Redesigning a nanobody against a Ligilactobacillus DUF1827 protein

The starting design is a nanobody of 118 residues that sits against strands and loops of a DUF1827 domain-containing protein from Ligilactobacillus. All structures and outcomes described here are computed predictions, untested by experiment. Residues are numbered sequentially along each chain, without an antibody numbering scheme.

Target sequence: MIMTDVTNSYHRFINEELRSSNAHFIKVYSLGNSKVVYKKKFGHAEVVISNKIRPVTQKEIDFVLKELASSLEVTPTIDNANHNLVQITWDLAS

Starting nanobody: QVQLQESGGGLVQAGGSLRLSCAASGSTSNIGVMGWYRQAPGKEREFVAAISRRGNPDYADSVKGRFTISRDNAKNTVYLQMNSLKPEDTAVYYCAVSLRGNPDVIYWGQGTQVTVSS

Structure prediction before any mutation:
């Protein structure tokens, strides 16, 4: 499984996110046909994994957690109620 | 309410070092993340560094490797060691604190001026 930084292809999305939130870090990755958005703000980290045509798999979730967040010392909250979009959040202030 | 008192700013030559401190007082039992932002004239305020209660730091790319954030939980104080200072580091530096369980509430210090001359 390969995750590729494609942030430069998402300038409009990034500008909108920086304007509408207190985020100081936003990266966008391609993971096969899935998109991974990694965002940090003061006290908070978030990853959103999405796929337009199929559910996000547990293997994709596990891979993203290993690659992006293995050093975080808090347990994330995982919201996968929407099968095509998984939101993972860390409360770094906890 | 949390009150923040910053110190350690000043004038320094390029390549020099400064250490900023910020002591939190008041209702400090729920302090979560502590950190620093900065604002240069004519620019938007930007993130510099943050540190969790557990000591896990985070840095802006522009300062990584030159700045070190640390905290003393017993004193409710956060520190920013700034090494290899450059003129582009010139700004007002603001202490920031978020609360446990409600990280969207951020308390701000009054700011301390850091000026790096060439």
């Amino acid at each position: 499984m390969i995750m590729t930084d494609v942030t430069n292809s998402y300038h409009r999305f990034i500008n909108e996110e920086l304007r509408s939130s207190n985020a100081h870090f936003i990266k966008v990755y391609s993971l096969g046909n899935s998109k991974v958005v990694y965002k940090k703000k003061f006290g908070h980290a978030e990853v959103v994994i999405s796929n337009k045509i199929r559910p996000v798999t547990q293997k994709e979730i596990d891979f993203v957690l290993k690659e992006l967040a293995s050093s975080l010392e808090v347990t994330p909250t995982i919201d996968n109620a929407n099968h095509n979009l998984v939101q993972i959040t860390w409360d770094l202030a906890s | 309410q949390v009150q923040l008192q910053e110190s350690g700013g000043g004038l320094v030559q390029a390549g020099g070092s400064l250490r900023l401190s910020c002591a939190a007082s008041g209702s400090t039992s729920n302090i979560g993340v502590m950190g620093w932002y900065r604002q240069a004239p004519g620019k938007e305020r930007e993130f510099v560094a943050a540190i969790s209660r557990r000591g896990n730091p985070d840095y802006a790319d522009s300062v990584k490797g030159r700045f070190t954030i640390s905290r003393d939980n017993a004193k409710n104080t956060v520190y920013l060691q700034m090494n290899s200072l450059k003129p582009e580091d010139t700004a007002v530096y603001y202490c920031a604190v978020s609360l446990r369980g409600n990280p969207d509430v951020i308390y701000w210090g009054q700011g301390t001026q850091v000026t790096v001359s060439s």

The nanobody gathers V33, Y37, A50, A96, S98 and I106 around the target's F42, and V33 also touches target G43, L92 and A93. Framework residue F47 rests on target H24. In CDR2, D58 forms a hydrogen bond with that histidine and a salt bridge with target K40, while R54 hydrogen-bonds to the backbone of target S94. In CDR3, D104 pairs with target K41. Every mutation below is made in the nanobody's working design, the best sequence up to that point.

Upon mutation of V33→T and N56→D, the complex is predicted to form much less readily. V33 lies against target F42, G43, L92 and A93, while N56 only grazes S71, L72 and E73. The variant has no reliable pose. Threonine may put a hydroxyl in a nonpolar patch, or aspartate may repel E73, but the pair cannot separate these possibilities.

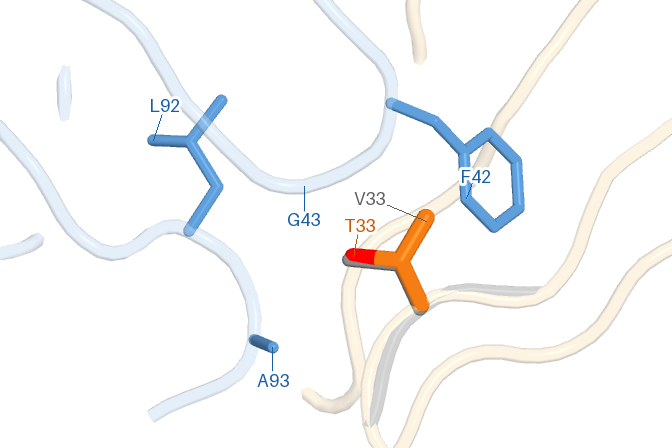
V33→T laid onto the starting design's pose near F42, G43, L92 and A93, with the old side chain gray, the new one orange and target residues blue. The close-ups each come from a single predicted structure, whose polar contacts are dashed; some don't hold up in repeat predictions, and the text doesn't count them.

The complex bearing G35→V and P103→R is likely far looser than that of the working design. Both original residues brush target F42, and P103 also skirts G43, D91 and A93. No dependable pose emerges; valine could crowd the aromatic ring, or the loop could miss proline's rigidity.

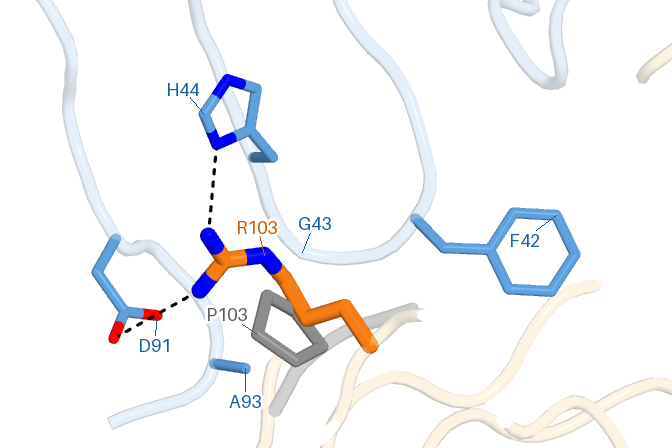
P103→R near target F42, G43, H44, D91 and A93.

Relative to the working design, R100→Y with I106→L weakens the predicted association. R100 lightly touches target A93 and S94, and I106 leans on F42. Leucine keeps the hydrophobic character with different branching, while tyrosine removes a charge. Without a trustworthy pose, the cause remains open.

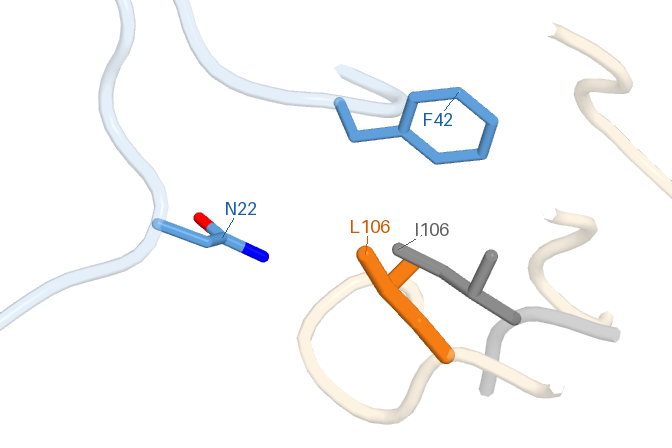
I106→L near target N22 and F42.

Benchmarked against the working design, the G32→D, S98→A variant ranks far lower for predicted binding. G32 just reaches target A93, and S98 sits against F42. The variant cannot be placed with confidence. Aspartate may not fit where glycine does, or the serine hydroxyl may help organize CDR3.

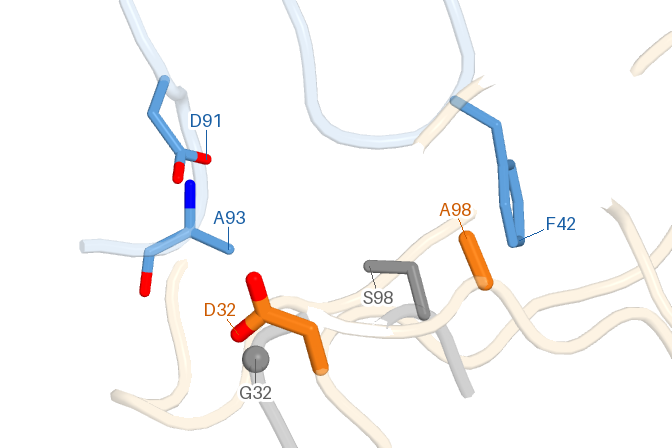
S98→A and G32→D near target F42, D91 and A93.

When introduced into this binder, S52→T improves predicted binding. Serine and threonine both make only glancing contact with target L92, so the contacts do not explain the gain. Threonine's branching might steady CDR2 while preserving the hydroxyl. T52 joins the working design.

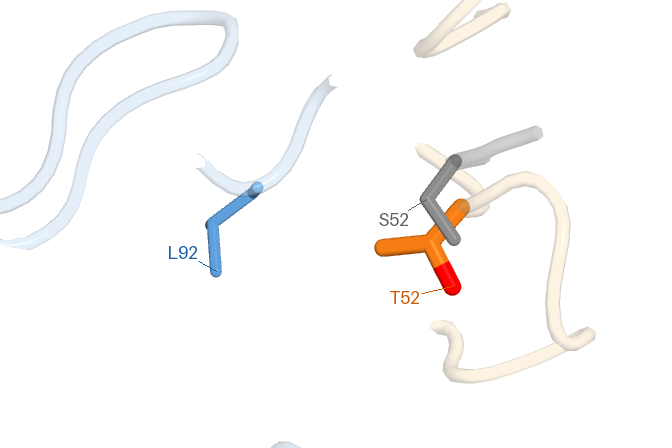
S52→T beside target L92.

The effect of R100→F with D104→P is strongly unfavorable for predicted binding. In the current model, R100 rests on target S94 and D104 lies only loosely by K41 and H44. The variant yields no convincing pose. It loses two charges and gains a backbone-restricting proline, and either mutation could disturb CDR3.

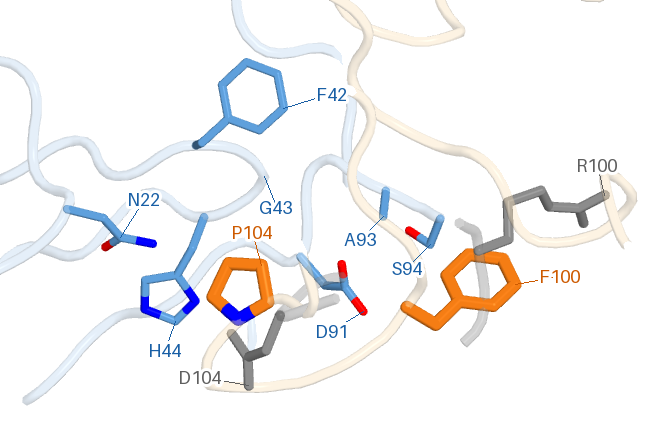
R100→F and D104→P near target F42, G43, H44, A93 and S94.

Upon mutation of S98→F, the modelled complex forms far less readily. Serine fits against target F42, whereas the phenylalanine variant has no reliable placement. Two aromatic rings can stack well, but they need room, and this single mutation suggests that position 98 has little to spare.

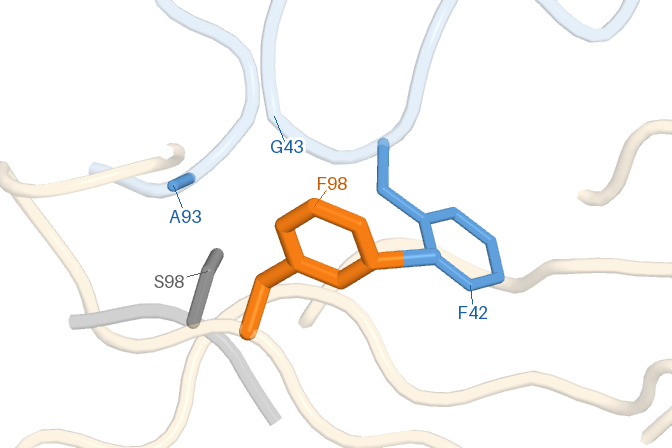
S98→F near target F42, G43 and A93.

With G32→L and R54→S, the complex is expected to be much looser than the working design's. Leucine adds bulk where glycine skims target A93, and serine is probably too short to keep arginine's hydrogen bond to the S94 backbone. Either could account for the lack of a credible pose.

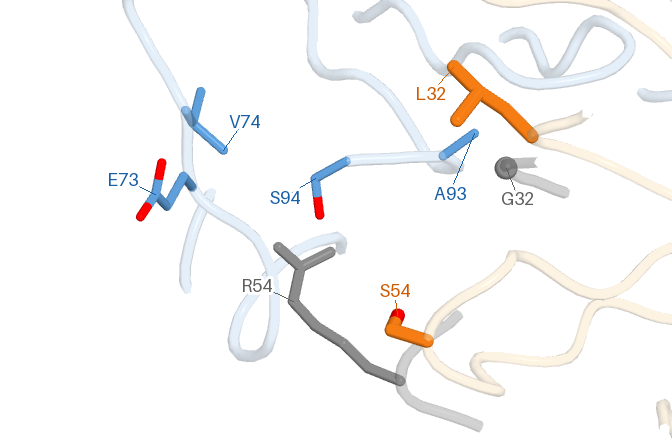
R54→S and G32→L near target E73, V74, A93 and S94.

Relative to the working design, V33→M with N102→Q strengthens the predicted association. Valine here touches target F42, L92 and A93; methionine keeps these and reaches G43, against which the nanobody's P103 now also settles. Neither residue at 102 makes a lasting target contact. A longer, flexible nonpolar side chain plausibly fills this patch better, although glutamine could contribute through the loop. Both mutations are carried forward.

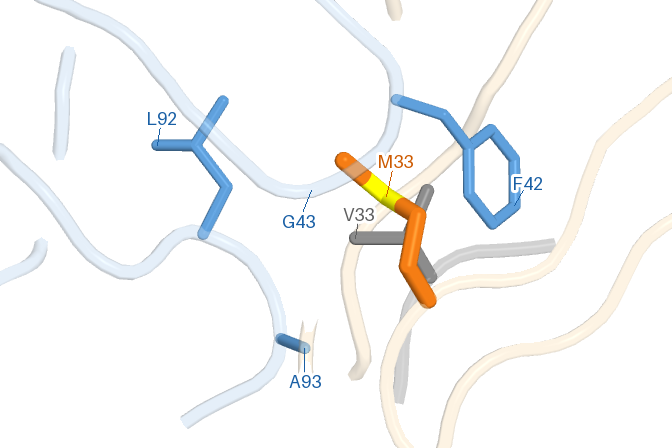
V33→M near target F42, G43, L92 and A93.

The S98→W, D104→Q variant ranks far below the working design for predicted binding. S98 adjoins target F42, and D104 forms a salt bridge with K41. No secure pose is found. Tryptophan probably crowds the site as phenylalanine seemed to, and neutral glutamine cannot supply the charge for the bridge.

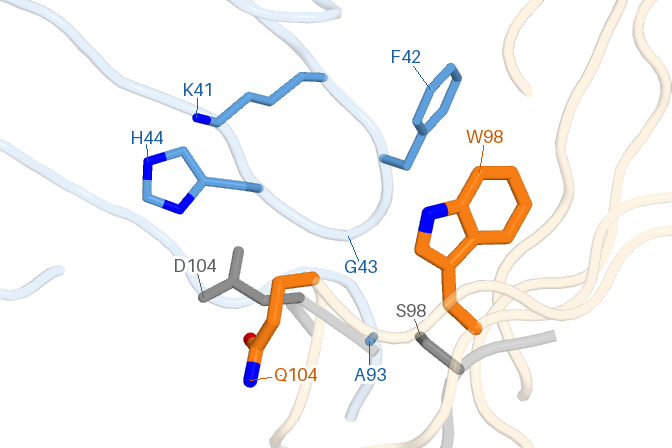
S98→W and D104→Q near target K41, F42, G43, H44 and A93.

Introduced together, G32→P and R53→K severely impair predicted binding. G32 borders target A93, and in this working design R53 donates a hydrogen bond to the S94 backbone. The variant's pose is unresolved. Proline restricts the backbone, while lysine keeps the charge but lacks arginine's reach and spread of donors; either may matter.

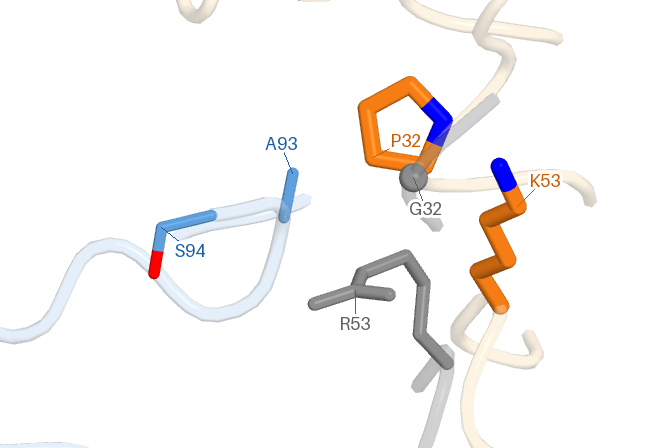
G32→P and R53→K near target A93 and S94.

The effect of G32→Y is highly unfavorable for predicted binding. Glycine's faint contact with target A93 gives way to a model with no dependable pose. This mutation stands alone and agrees with the paired aspartate, leucine and proline variants. Position 32 seems to need glycine's small size or backbone freedom, however little it touches the target.

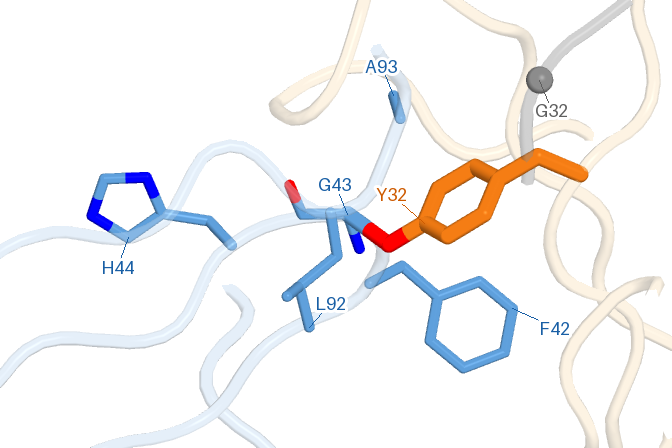
G32→Y near target F42, G43, H44, L92 and A93.

With N56→I and I106→T, the complex is predicted to form more readily. N56 hydrogen-bonds to the backbone of target S71, whereas isoleucine lies against E73, presumably along the nonpolar part of that residue. T106 gives up isoleucine's contact with target F42, and the nanobody's V105 takes up a place on the ring.

CDR3 also gains backbone-to-backbone hydrogen bonds, from G101 to target A93 and from P103 to target G43. Meanwhile, side-chain packing is lost between M33 and G43, and P103 no longer packs against G43 or D91. The loop appears to reseat itself, but neither mutation can take sole credit. Both enter the working design.

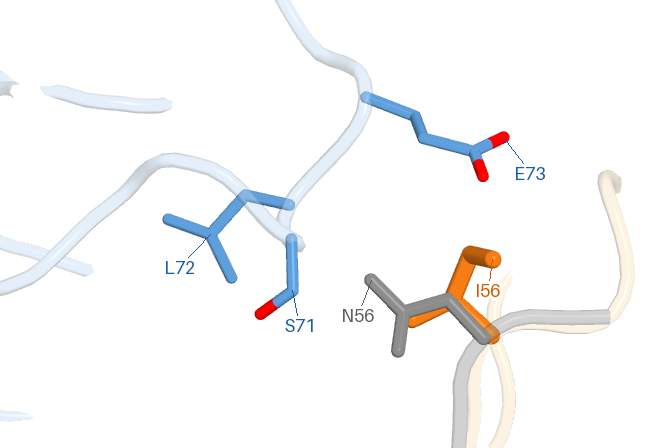
N56→I near target S71, L72 and E73.

The complex bearing R100→D and P103→L is likely much looser than with the working design. Arginine grazes target A93 and S94, aspartate only A93. Leucine retains proline's contact with H44 but loses the backbone bond to G43. The G101 bond to A93, the D104 salt bridge to K41 and the M33 contact with L92 also disappear, suggesting that the disturbance spreads along and beyond CDR3.

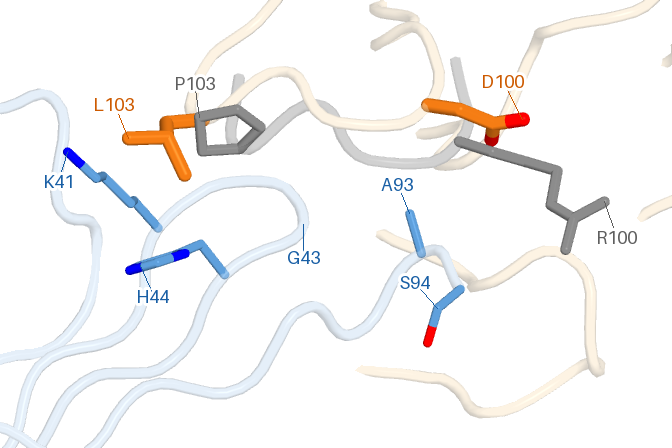
P103→L and R100→D near target K41, G43, H44, A93 and S94.

Relative to the working design, I56→V leaves the predicted association essentially unchanged. Isoleucine rests on target E73, and valine on both L72 and E73. Either branched nonpolar side chain appears to serve, and the additional contact brings no clear benefit. I56 stays.

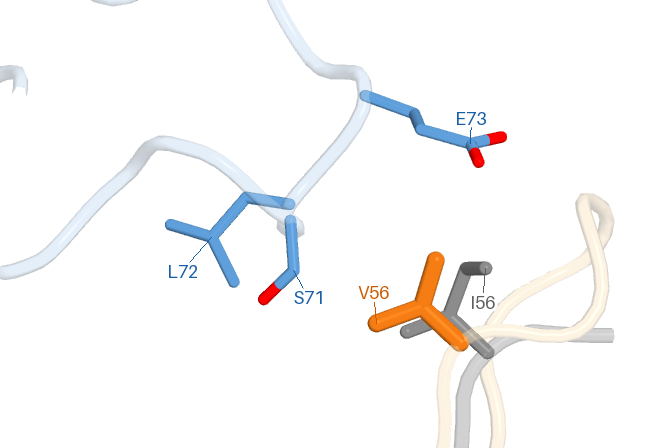
I56→V near target S71, L72 and E73.

Against the working design, the P103→H variant ranks lower for predicted binding. Histidine still touches target H44, but the backbone bonds from position 103 to G43 and from G101 to A93 are gone. The leucine variant loses the same bonds, so proline's ring probably holds the loop in the shape that lets them form.

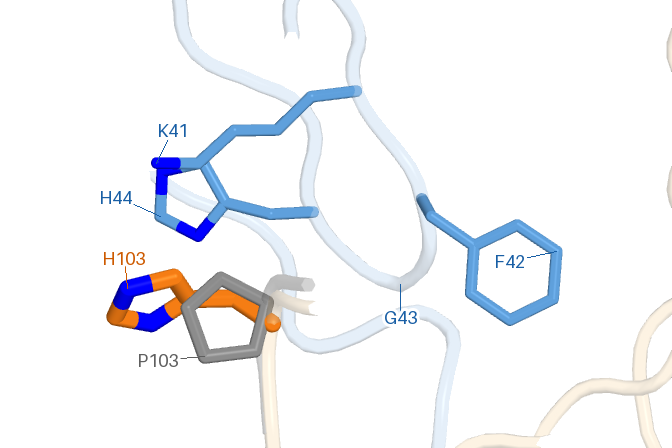
P103→H near target K41, F42, G43 and H44.

When introduced into this binder, S98→D and G101→Y greatly impair predicted binding. S98 abuts target F42, and G101 pairs its backbone with A93. The variant has no reliable pose. Burying a charge beside the aromatic ring could be costly, and so could adding a large side chain where the backbones meet.

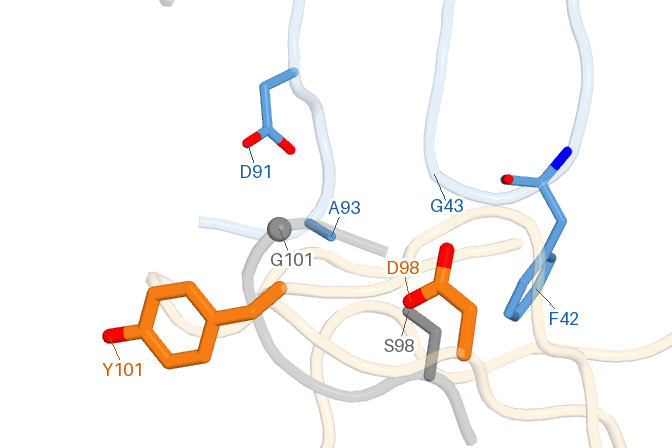
S98→D and G101→Y near target F42, G43, D91 and A93.

The best design overall carries V33→M, S52→T, N56→I, N102→Q and I106→T. Its predicted binding is far better than that of the starting nanobody, with moderate confidence in the modelled interface.

Final nanobody: QVQLQESGGGLVQAGGSLRLSCAASGSTSNIGMMGWYRQAPGKEREFVAAITRRGIPDYADSVKGRFTISRDNAKNTVYLQMNSLKPEDTAVYYCAVSLRGQPDVTYWGQGTQVTVSS

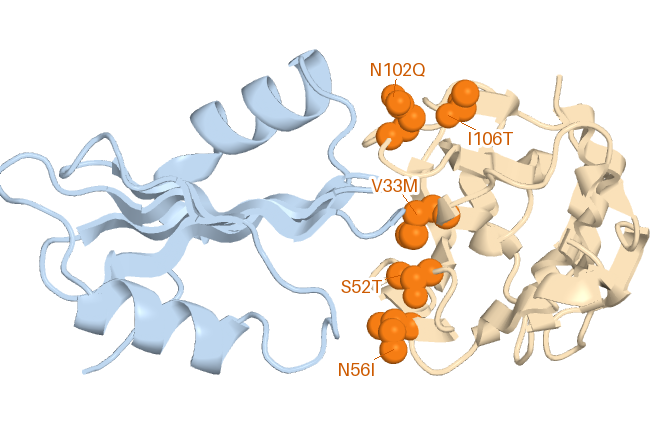
The final complex, with the target pale blue, the nanobody pale orange and side chains that differ from the start as orange spheres.

The predictions favor a close-fitting, largely nonpolar pocket for target F42, lined by the nanobody's M33, Y37, A50, A96, S98 and V105. M33 extends to target L92 and A93, with T52 also on L92. Position 56 suits isoleucine or valine beside target E73. In CDR3, G101 and P103 bond to the backbone of target A93 and G43, and proline appears important for that geometry.

Around this core, the final model pairs the nanobody's D58 with target K40 and H24, D104 with K41 and N22, and R53 and R54 with the backbone of S94 and E73, respectively. F47 rests on target H24. None of these residues is varied alone, so their individual value is uncertain.

The clearest things to avoid, according to the predictions, are bulk at nanobody positions 32 and 98 and loss of proline at 103. Every variant that replaces G32, S98, R100, P103 or D104 fares worse, though the evidence for R100 and D104 comes only from paired mutations. The models favor keeping glycine at 32, serine at 98 and a CDR3 shaped to meet the target's backbone.